# Editing a minibinder against a bacterial target

The target is a bacterial pyridoxamine 5'-phosphate oxidase N-terminal domain-containing protein.

Target sequence: MTTAVEYLKINPVFHIATVDGTKARVRPFGFSMKRNNALYFCTNKTKDVYKQMSQNPEVEISDMGSDGTWLRIRGRIAFDDSRDAKIQAFAESENLLKIYPKGADDETFVTFYFVEAVATLFSFTAAPKNIPLV

Starting binder sequence: QKLSSMTEGEREAAFAYLVDVLQEENNEVAKEYLIGDDPDIDINDEDDLYRLFERYLEENGELTLADFYQIF

Predicted starting complex, target first:
Amino acid sequence: MTTAVEYLKINPVFHIATVDGTKARVRPFGFSMKRNNALYFCTNKTKDVYKQMSQNPEVEISDMGSDGTWLRIRGRIAFDDSRDAKIQAFAESENLLKIYPKGADDETFVTFYFVEAVATLFSFTAAPKNIPLV
Amino acid sequence: QKLSSMTEGEREAAFAYLVDVLQEENNEVAKEYLIGDDPDIDINDEDDLYRLFERYLEENGELTLADFYQIF
Repeated sequence: MTTAVEYLKINPVFHIATVDGTKARVRPFGFSMKRNNALYFCTNKTKDVYKQMSQNPEVEISDMGSDGTWLRIRGRIAFDDSRDAKIQAFAESENLLKIYPKGADDETFVTFYFVEAVATLFSFTAAPKNIPLV
Repeated sequence: QKLSSMTEGEREAAFAYLVDVLQEENNEVAKEYLIGDDPDIDINDEDDLYRLFERYLEENGELTLADFYQIF
């Protein structure tokens, strides 16, 4: 069974939409992981996306598959600033150390995850289908 | 797909992403890493950003596109 995290791994450039006051904002992301039966991402506290999600945790993800499908994930996020979450992110993408040489000790690096979300897989050939996050 | 062997489309998308990272998201970690104190880079000058992008590709050609999108 295809899960959202597996889909994001296969189609690794996805877009996250956030709310900035009354305006929509969107940008590409490339990192995701499964942790504690939840779908996790990472960012840093200097970015506008961090400030936006801190003020309003509602997000939507869009990801285009190379097979003519696309994924939408809509939900609410929470931040996880724990050292263990950071250790896992750096273990899963060691190239993050290139820009965060302190690794899990970097105070600006943060993970976040969906506390509640619906992931829906779309195609041109079948009805939309809800899929598990993880 | 390694950065050293991208198609034209992949290269164009990667450059657009780097511009977004530097201009639209205010990613200060990326700005410090890619530009630092370099006086020859104007963040608002697309030609300067393309030179920066080419330098990055020369130094990191063995990385994959997935690595590139995960780092920033």

Every structure and binding verdict here comes from computation rather than experiment.

## Design 1: Y69D

The starting binder is our first reference. Its Y69, in helix 4, rests against target V13. Is Y69D predicted to hurt or help binding?

Result: It hurts badly. The binder can no longer be placed confidently on the target. A short, charged aspartate is probably a poor substitute for a ring covering a nonpolar surface.

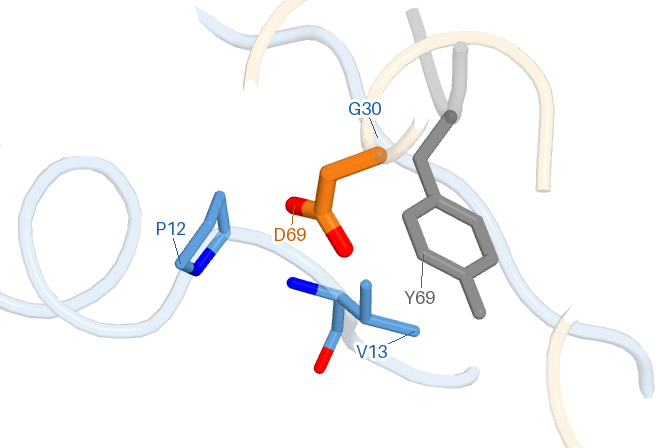
Y69D laid onto the earlier pose, with the old side chain gray, the new one orange, and target P12, V13 and G30 blue. Here and below, any dashes link polar atoms that lie close in one sampled model; the text counts only contacts that most of the models share.

## Design 2: Y17H

Binder Y17, in helix 1, lies against target P28. How does Y17H rate in the prediction: helps, hurts or neutral?

Result: It helps, and this design becomes the reference. Histidine keeps the proline contact. Its smaller ring may fit better, though the contacts alone do not explain the gain.

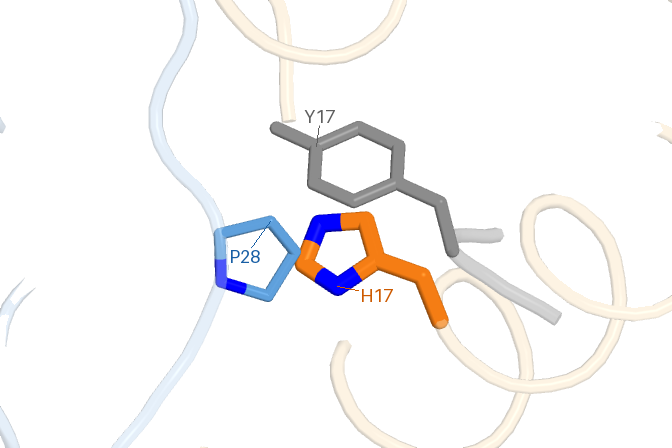
Y17H beside target P28.

## Design 3: Y69W

In the new reference, binder Y69 touches target V13 and P28, and its backbone hydrogen-bonds to that of target G30. Does Y69W make the modelled binder less effective?

Result: Yes, less effective. Tryptophan keeps both packing partners but loses the backbone bond. The larger ring may sit less comfortably on this patch.

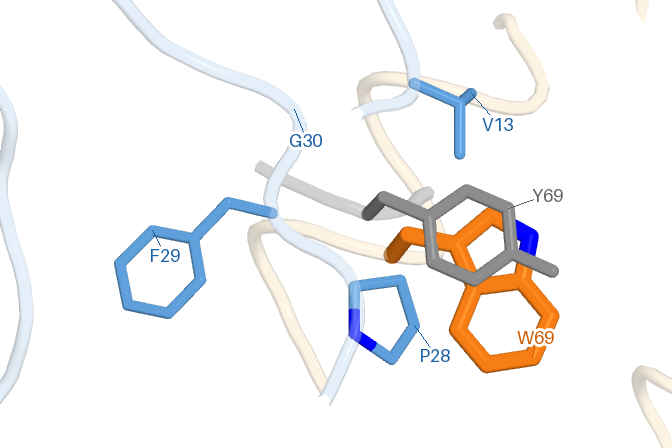
Y69W with target V13, P28, F29 and G30.

## Design 4: Y69F

Y69F removes only the hydroxyl from the binder ring that covers target V13 and P28. Does it hurt or help predicted binding?

Result: Neither, so tyrosine stays. Phenylalanine touches the same two residues, although the backbone bond to target G30 goes. Here the ring seems to matter more than its hydroxyl.

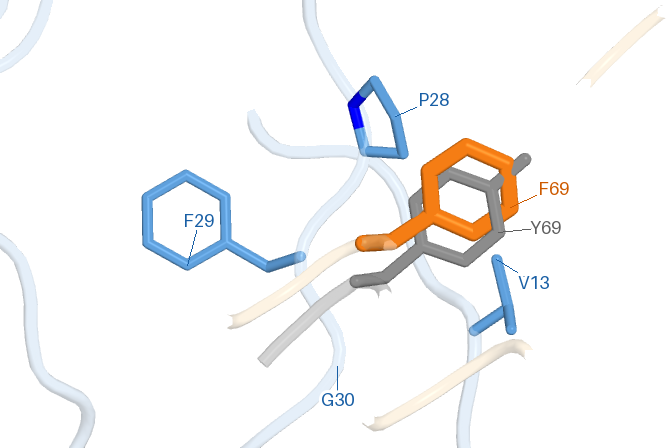
Y69F with target V13, P28, F29 and G30.

## Design 5: E28Q/N60S

Binder E28, in helix 2, leans on target T46 and hydrogen-bonds to it through the backbone. The binder's loop residue N60 grazes target K98. Is E28Q/N60S expected to be helpful, harmful or neutral?

Result: Very harmful. Q28 only brushes T46, S60 has no lasting contact, and binder E25 loses its bonds to target R27, D48 and V49. Neither edit can be blamed individually.

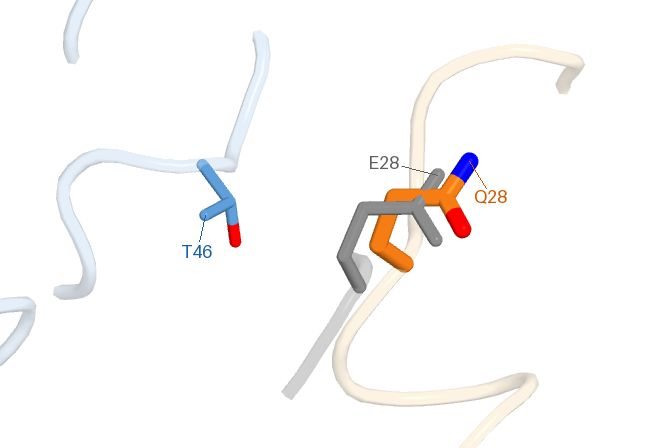
E28Q beside target T46.

## Design 6: E25Y

The binder's loop residue E25 forms a salt bridge with target R27 and hydrogen bonds with the target backbone at D48 and V49. Does E25Y weaken predicted binding?

Result: No, it is about equal, and the reference stands. Tyrosine gives up those bonds and just skims D48, while binder N60 gains a hydrogen bond to target K98. The salt bridge appears dispensable.

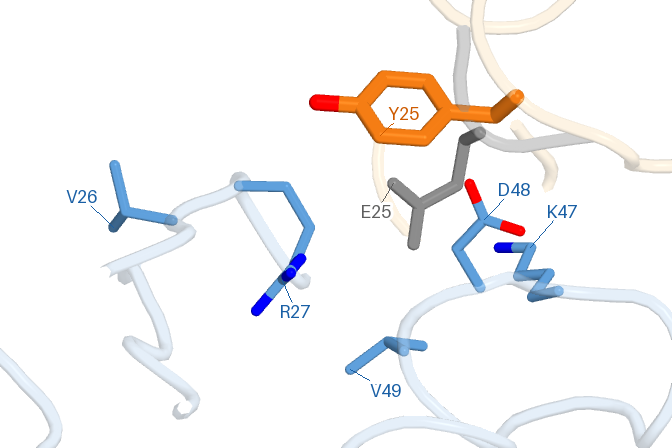
E25Y with target R27, K47, D48 and V49.

## Design 7: V29P/L63V

Binder V29, in helix 2, nestles against target N44, I99 and Y100. L63, in a binder loop, touches target K98. Does V29P/L63V hurt or help computed binding?

Result: Neither, and the pair is set aside. Proline keeps valine's partners and adds target T46, while V63 still reaches K98. Binder E25 loses its bonds and sits near the like-charged target D48, so gains and losses may cancel.

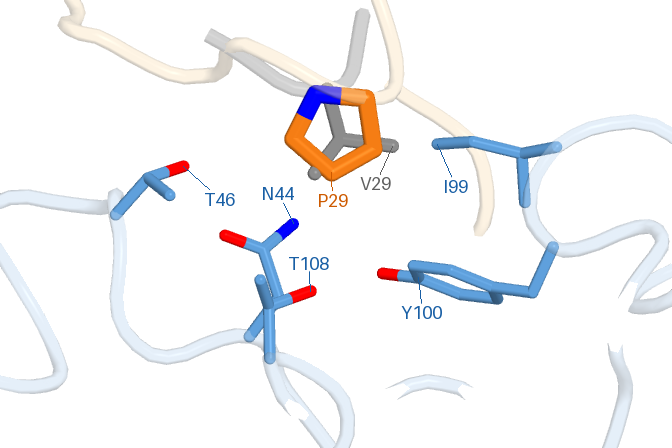
V29P with target N44, T46, I99 and Y100.

## Design 8: E25M

E25M puts a flexible, nonpolar side chain where the binder bonds to target R27, D48 and V49. What is the predicted verdict: helps, hurts or neutral?

Result: It hurts. Methionine hardly reaches R27 or D48, and binder N26 and N27 lose their hydrogen bonds to target D48 and N44, respectively. Since uncharged tyrosine is tolerated here, this wider loosening of the loop is a likelier cause than the missing charge.

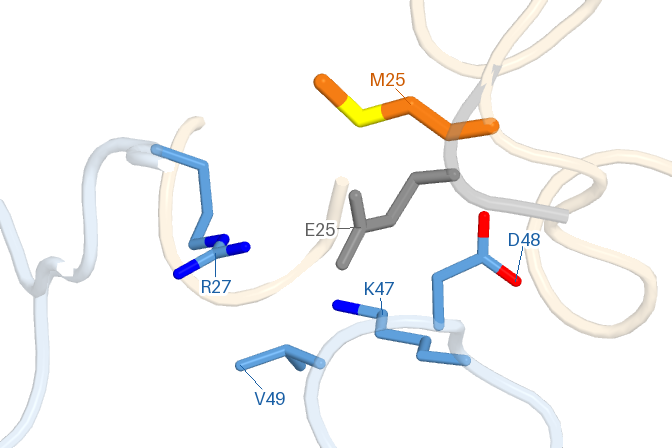
E25M with target R27, K47, D48 and V49.

## Design 9: V29S/L65K

Binder V29 sits against target N44, I99 and Y100, whereas binder L65, in helix 4, only grazes target V13. Is V29S/L65K predicted to make the binder less effective?

Result: Yes, less effective. Serine loses I99 and Y100 and makes only glancing contacts, while K65 stays at the fringe of V13. Lost nonpolar packing at position 29 is a plausible cause, but the lysine could contribute.

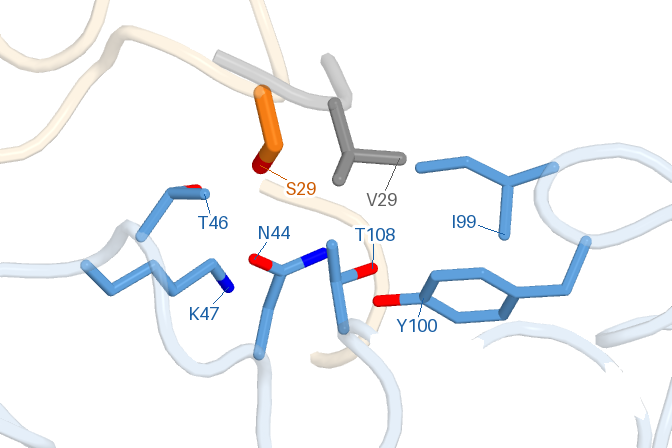
V29S with target N44, T46, K47, I99 and Y100.

## Design 10: H17M

Binder H17 holds its ring against target P28. Does H17M hurt or help modelled binding?

Result: It hurts. Methionine still meets P28, but binder Y69 loses touch with that proline, and binder Q70 loses its hydrogen bond to the target backbone at G30. A compact ring may support this arrangement better than a flexible chain.

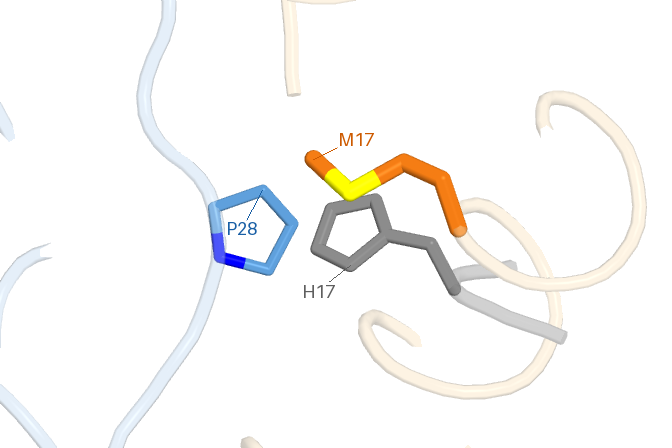
H17M beside target P28.

## Design 11: F72T

F72, at the binder's C terminus, rests on target I99. How does F72T rate for predicted binding: helps, hurts or neutral?

Result: Neutral, so the reference keeps phenylalanine. Threonine leaves I99 and merely brushes target K47. The terminal ring may be redundant because other binder residues also cover I99.

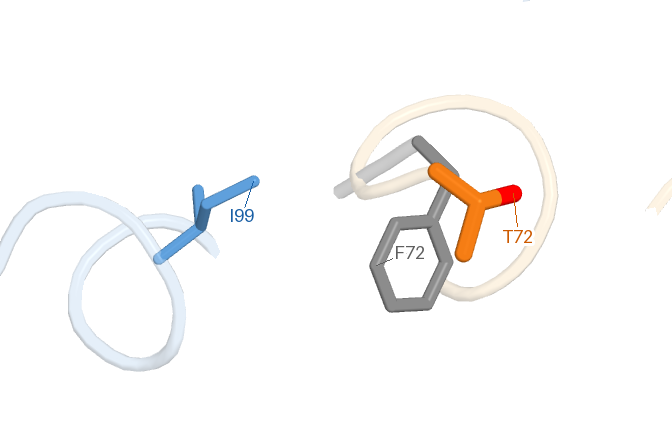
F72T beside target I99.

## Design 12: A66F

Binder A66, in helix 4, sits against target P12. Does A66F make the binder less effective in the prediction?

Result: Yes, far less effective. Phenylalanine still touches P12, but binder Y69 loses its backbone bond to target G30. That bond also goes in design 4 without penalty, so it hardly explains the drop. The site may simply lack room for a ring.

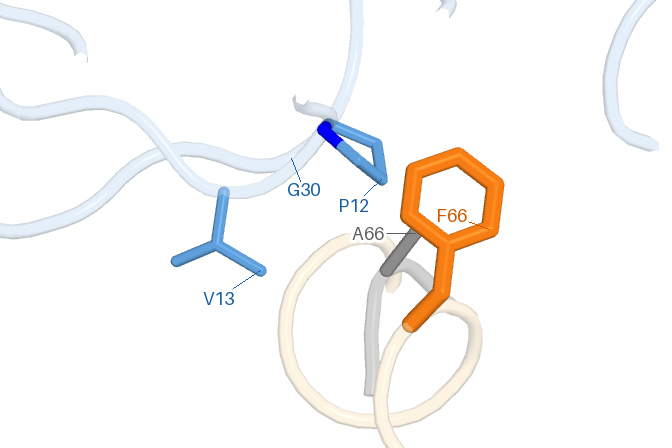
A66F with target P12, V13 and G30.

## Design 13: V29P/Y56F

Binder V29 contacts target N44, I99 and Y100, while binder Y56, in helix 3, has no stable contact with the target. Is V29P/Y56F expected to hurt or help binding?

Result: It helps, and both edits join Y17H in the reference. P29 keeps the same partners, and F56 stays off the interface. Binder E25 gives up its bonds as binder E24 takes up a hydrogen bond to the backbone of target D48, despite their like charges.

Proline often suits the first turn of a helix and may steady this one. However, V29P is neutral when paired with L63V, so the credit belongs to the pair.

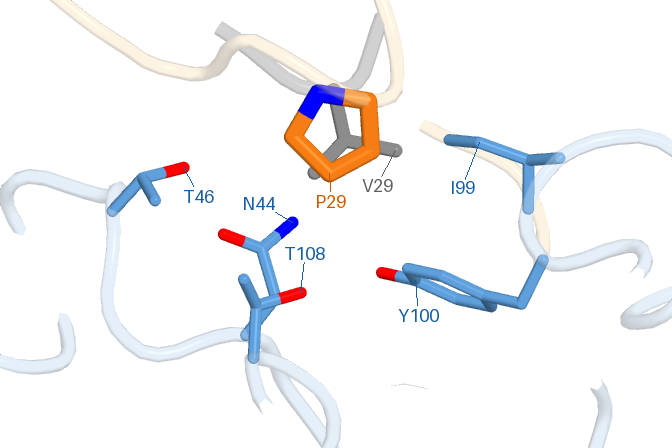
V29P among target N44, T46, I99 and Y100.

## Design 14: Y33P/L63T

Binder Y33, further along helix 2, lies across target K98 and I99, and binder L63 also touches K98. Is Y33P/L63T computed to be helpful, harmful or neutral?

Result: Very harmful. P33 makes no lasting contact, T63 scarcely reaches K98, and binder N27 loses its hydrogen bonds to target N44 and T46. Proline removes a broad packing surface and may distort the helix, though its effect cannot be separated from that of L63T.

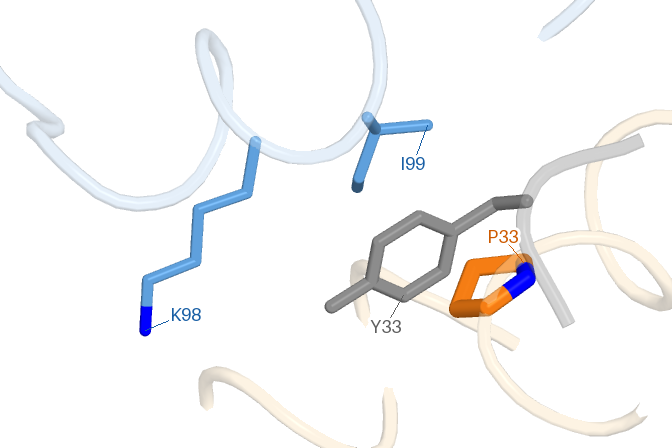
Y33P with target K98 and I99.

## Design 15: N60S/D67S

Binder N60 now hydrogen-bonds to target K98, and binder D67, in helix 4, to target N95. Does N60S/D67S weaken predicted binding?

Result: Yes, it does. S67 keeps a bond to N95, but S60 only skims K98. Serine may be too short at position 60, or the charge at 67 may matter.

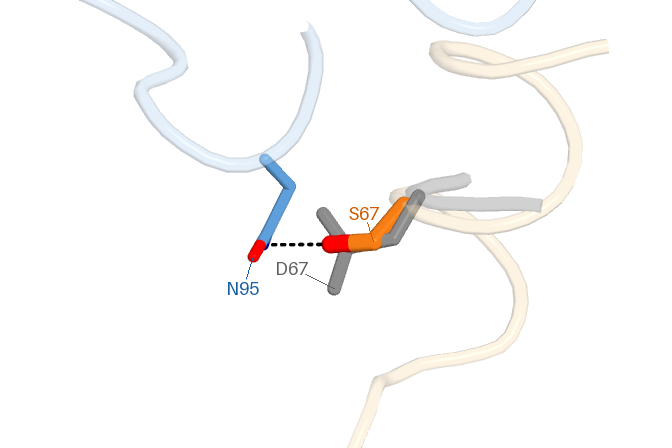
D67S beside target N95.

## Design 16: Y69I

In this reference, binder Y69 covers target V13, P28 and F29. Does Y69I hurt or help computed binding?

Result: It hurts badly. Isoleucine touches the same residues, so the identity of its partners does not explain the drop. A branched side chain probably cannot match the fit of a flat ring.

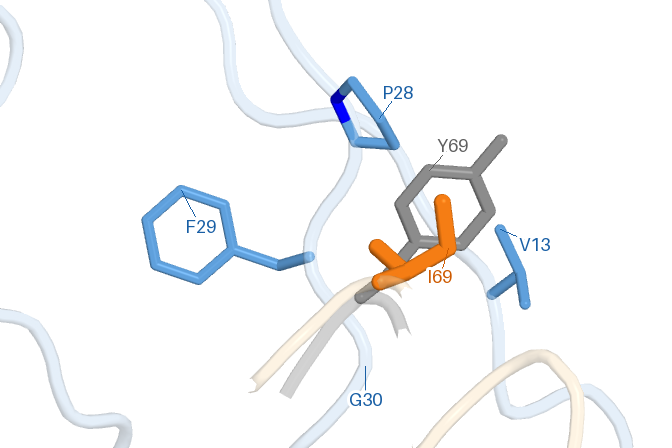
Y69I with target V13, P28, F29 and G30.

## Design 17: Y69F

Y69F again removes the hydroxyl, now in a binder whose Y69 reaches target F29 as well as V13 and P28. What is the predicted verdict: helps, hurts or neutral?

Result: It hurts. Phenylalanine keeps V13 and P28 and gains a backbone bond to target G30, but loses F29. Binder E24 also lets go of target D48. The same edit is neutral in design 4, so the hydroxyl's value seems to depend on the rest of the binder.

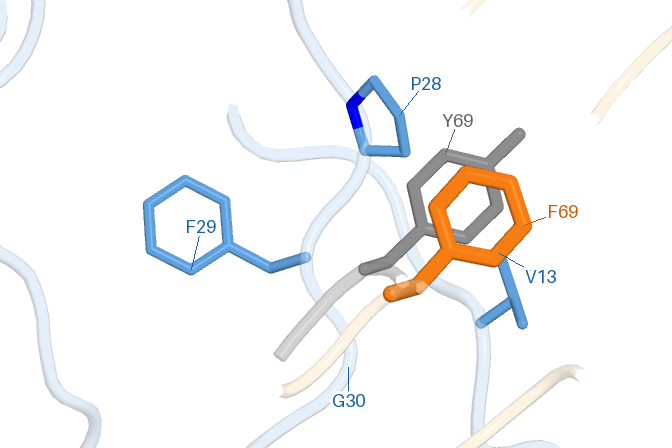
Y69F beside target V13, P28, F29 and G30.

## Design 18: I71S

Binder I71, in helix 4, presses against target N95 and I99. Does I71S make the modelled binder less effective?

Result: No, it is about equally effective, and the reference is unchanged. Serine loses N95 but still touches I99, suggesting that this position does not need a large nonpolar side chain.

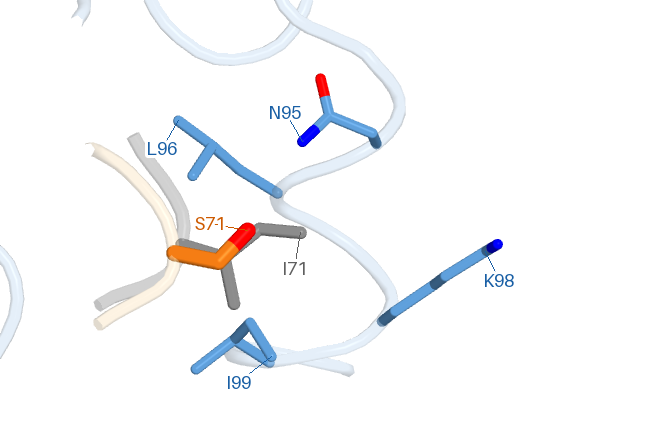
I71S with target N95, L96, K98 and I99.

## The best design

Design 13, carrying Y17H/V29P/Y56F, is the best overall. It is predicted to bind far better than the starting binder, and its interface is modelled with confidence.

Final sequence: QKLSSMTEGEREAAFAHLVDVLQEENNEPAKEYLIGDDPDIDINDEDDLYRLFERFLEENGELTLADFYQIF

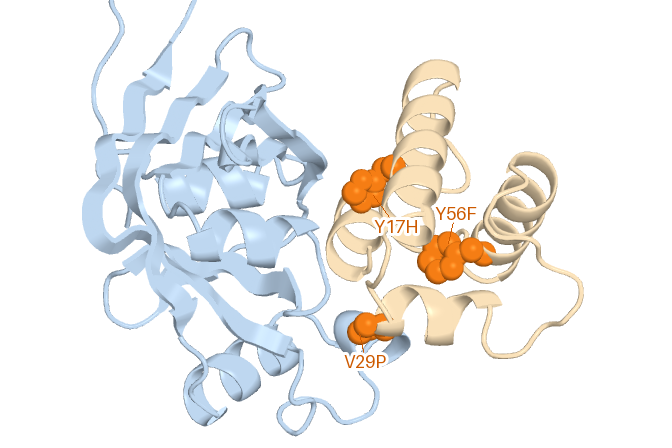
The final complex, with the target pale blue, the binder pale orange, and the side chains changed by Y17H/V29P/Y56F as orange spheres.

## What this target wants

The predictions favor rings of the right size on the target patch formed by V13, P28 and F29. Tyrosine is the most dependable choice at binder position 69: phenylalanine matches it in only one background, tryptophan does worse, and isoleucine and aspartate do far worse. At binder position 17, histidine beats tyrosine and methionine. Facing target P12, small alanine at binder position 66 is strongly favored over phenylalanine.

Around target K98, I99 and Y100, the favored design packs with binder P29, Y33 and L63. Proline at 29 does best together with phenylalanine at 56. Hydrogen bonds complete the interface, running from binder N27 and E28 to the target's N44 and T46 region, from binder N60 to target K98, from binder D67 to target N95, and from binder Q70 to target G30 and S93.

The predictions argue against E28Q/N60S, V29S/L65K, Y33P/L63T and N60S/D67S, each judged only as a pair. There is more freedom at binder positions 71 and 72, which accept small polar residues, and at 25, which can trade its salt bridge for tyrosine, though methionine is best avoided there.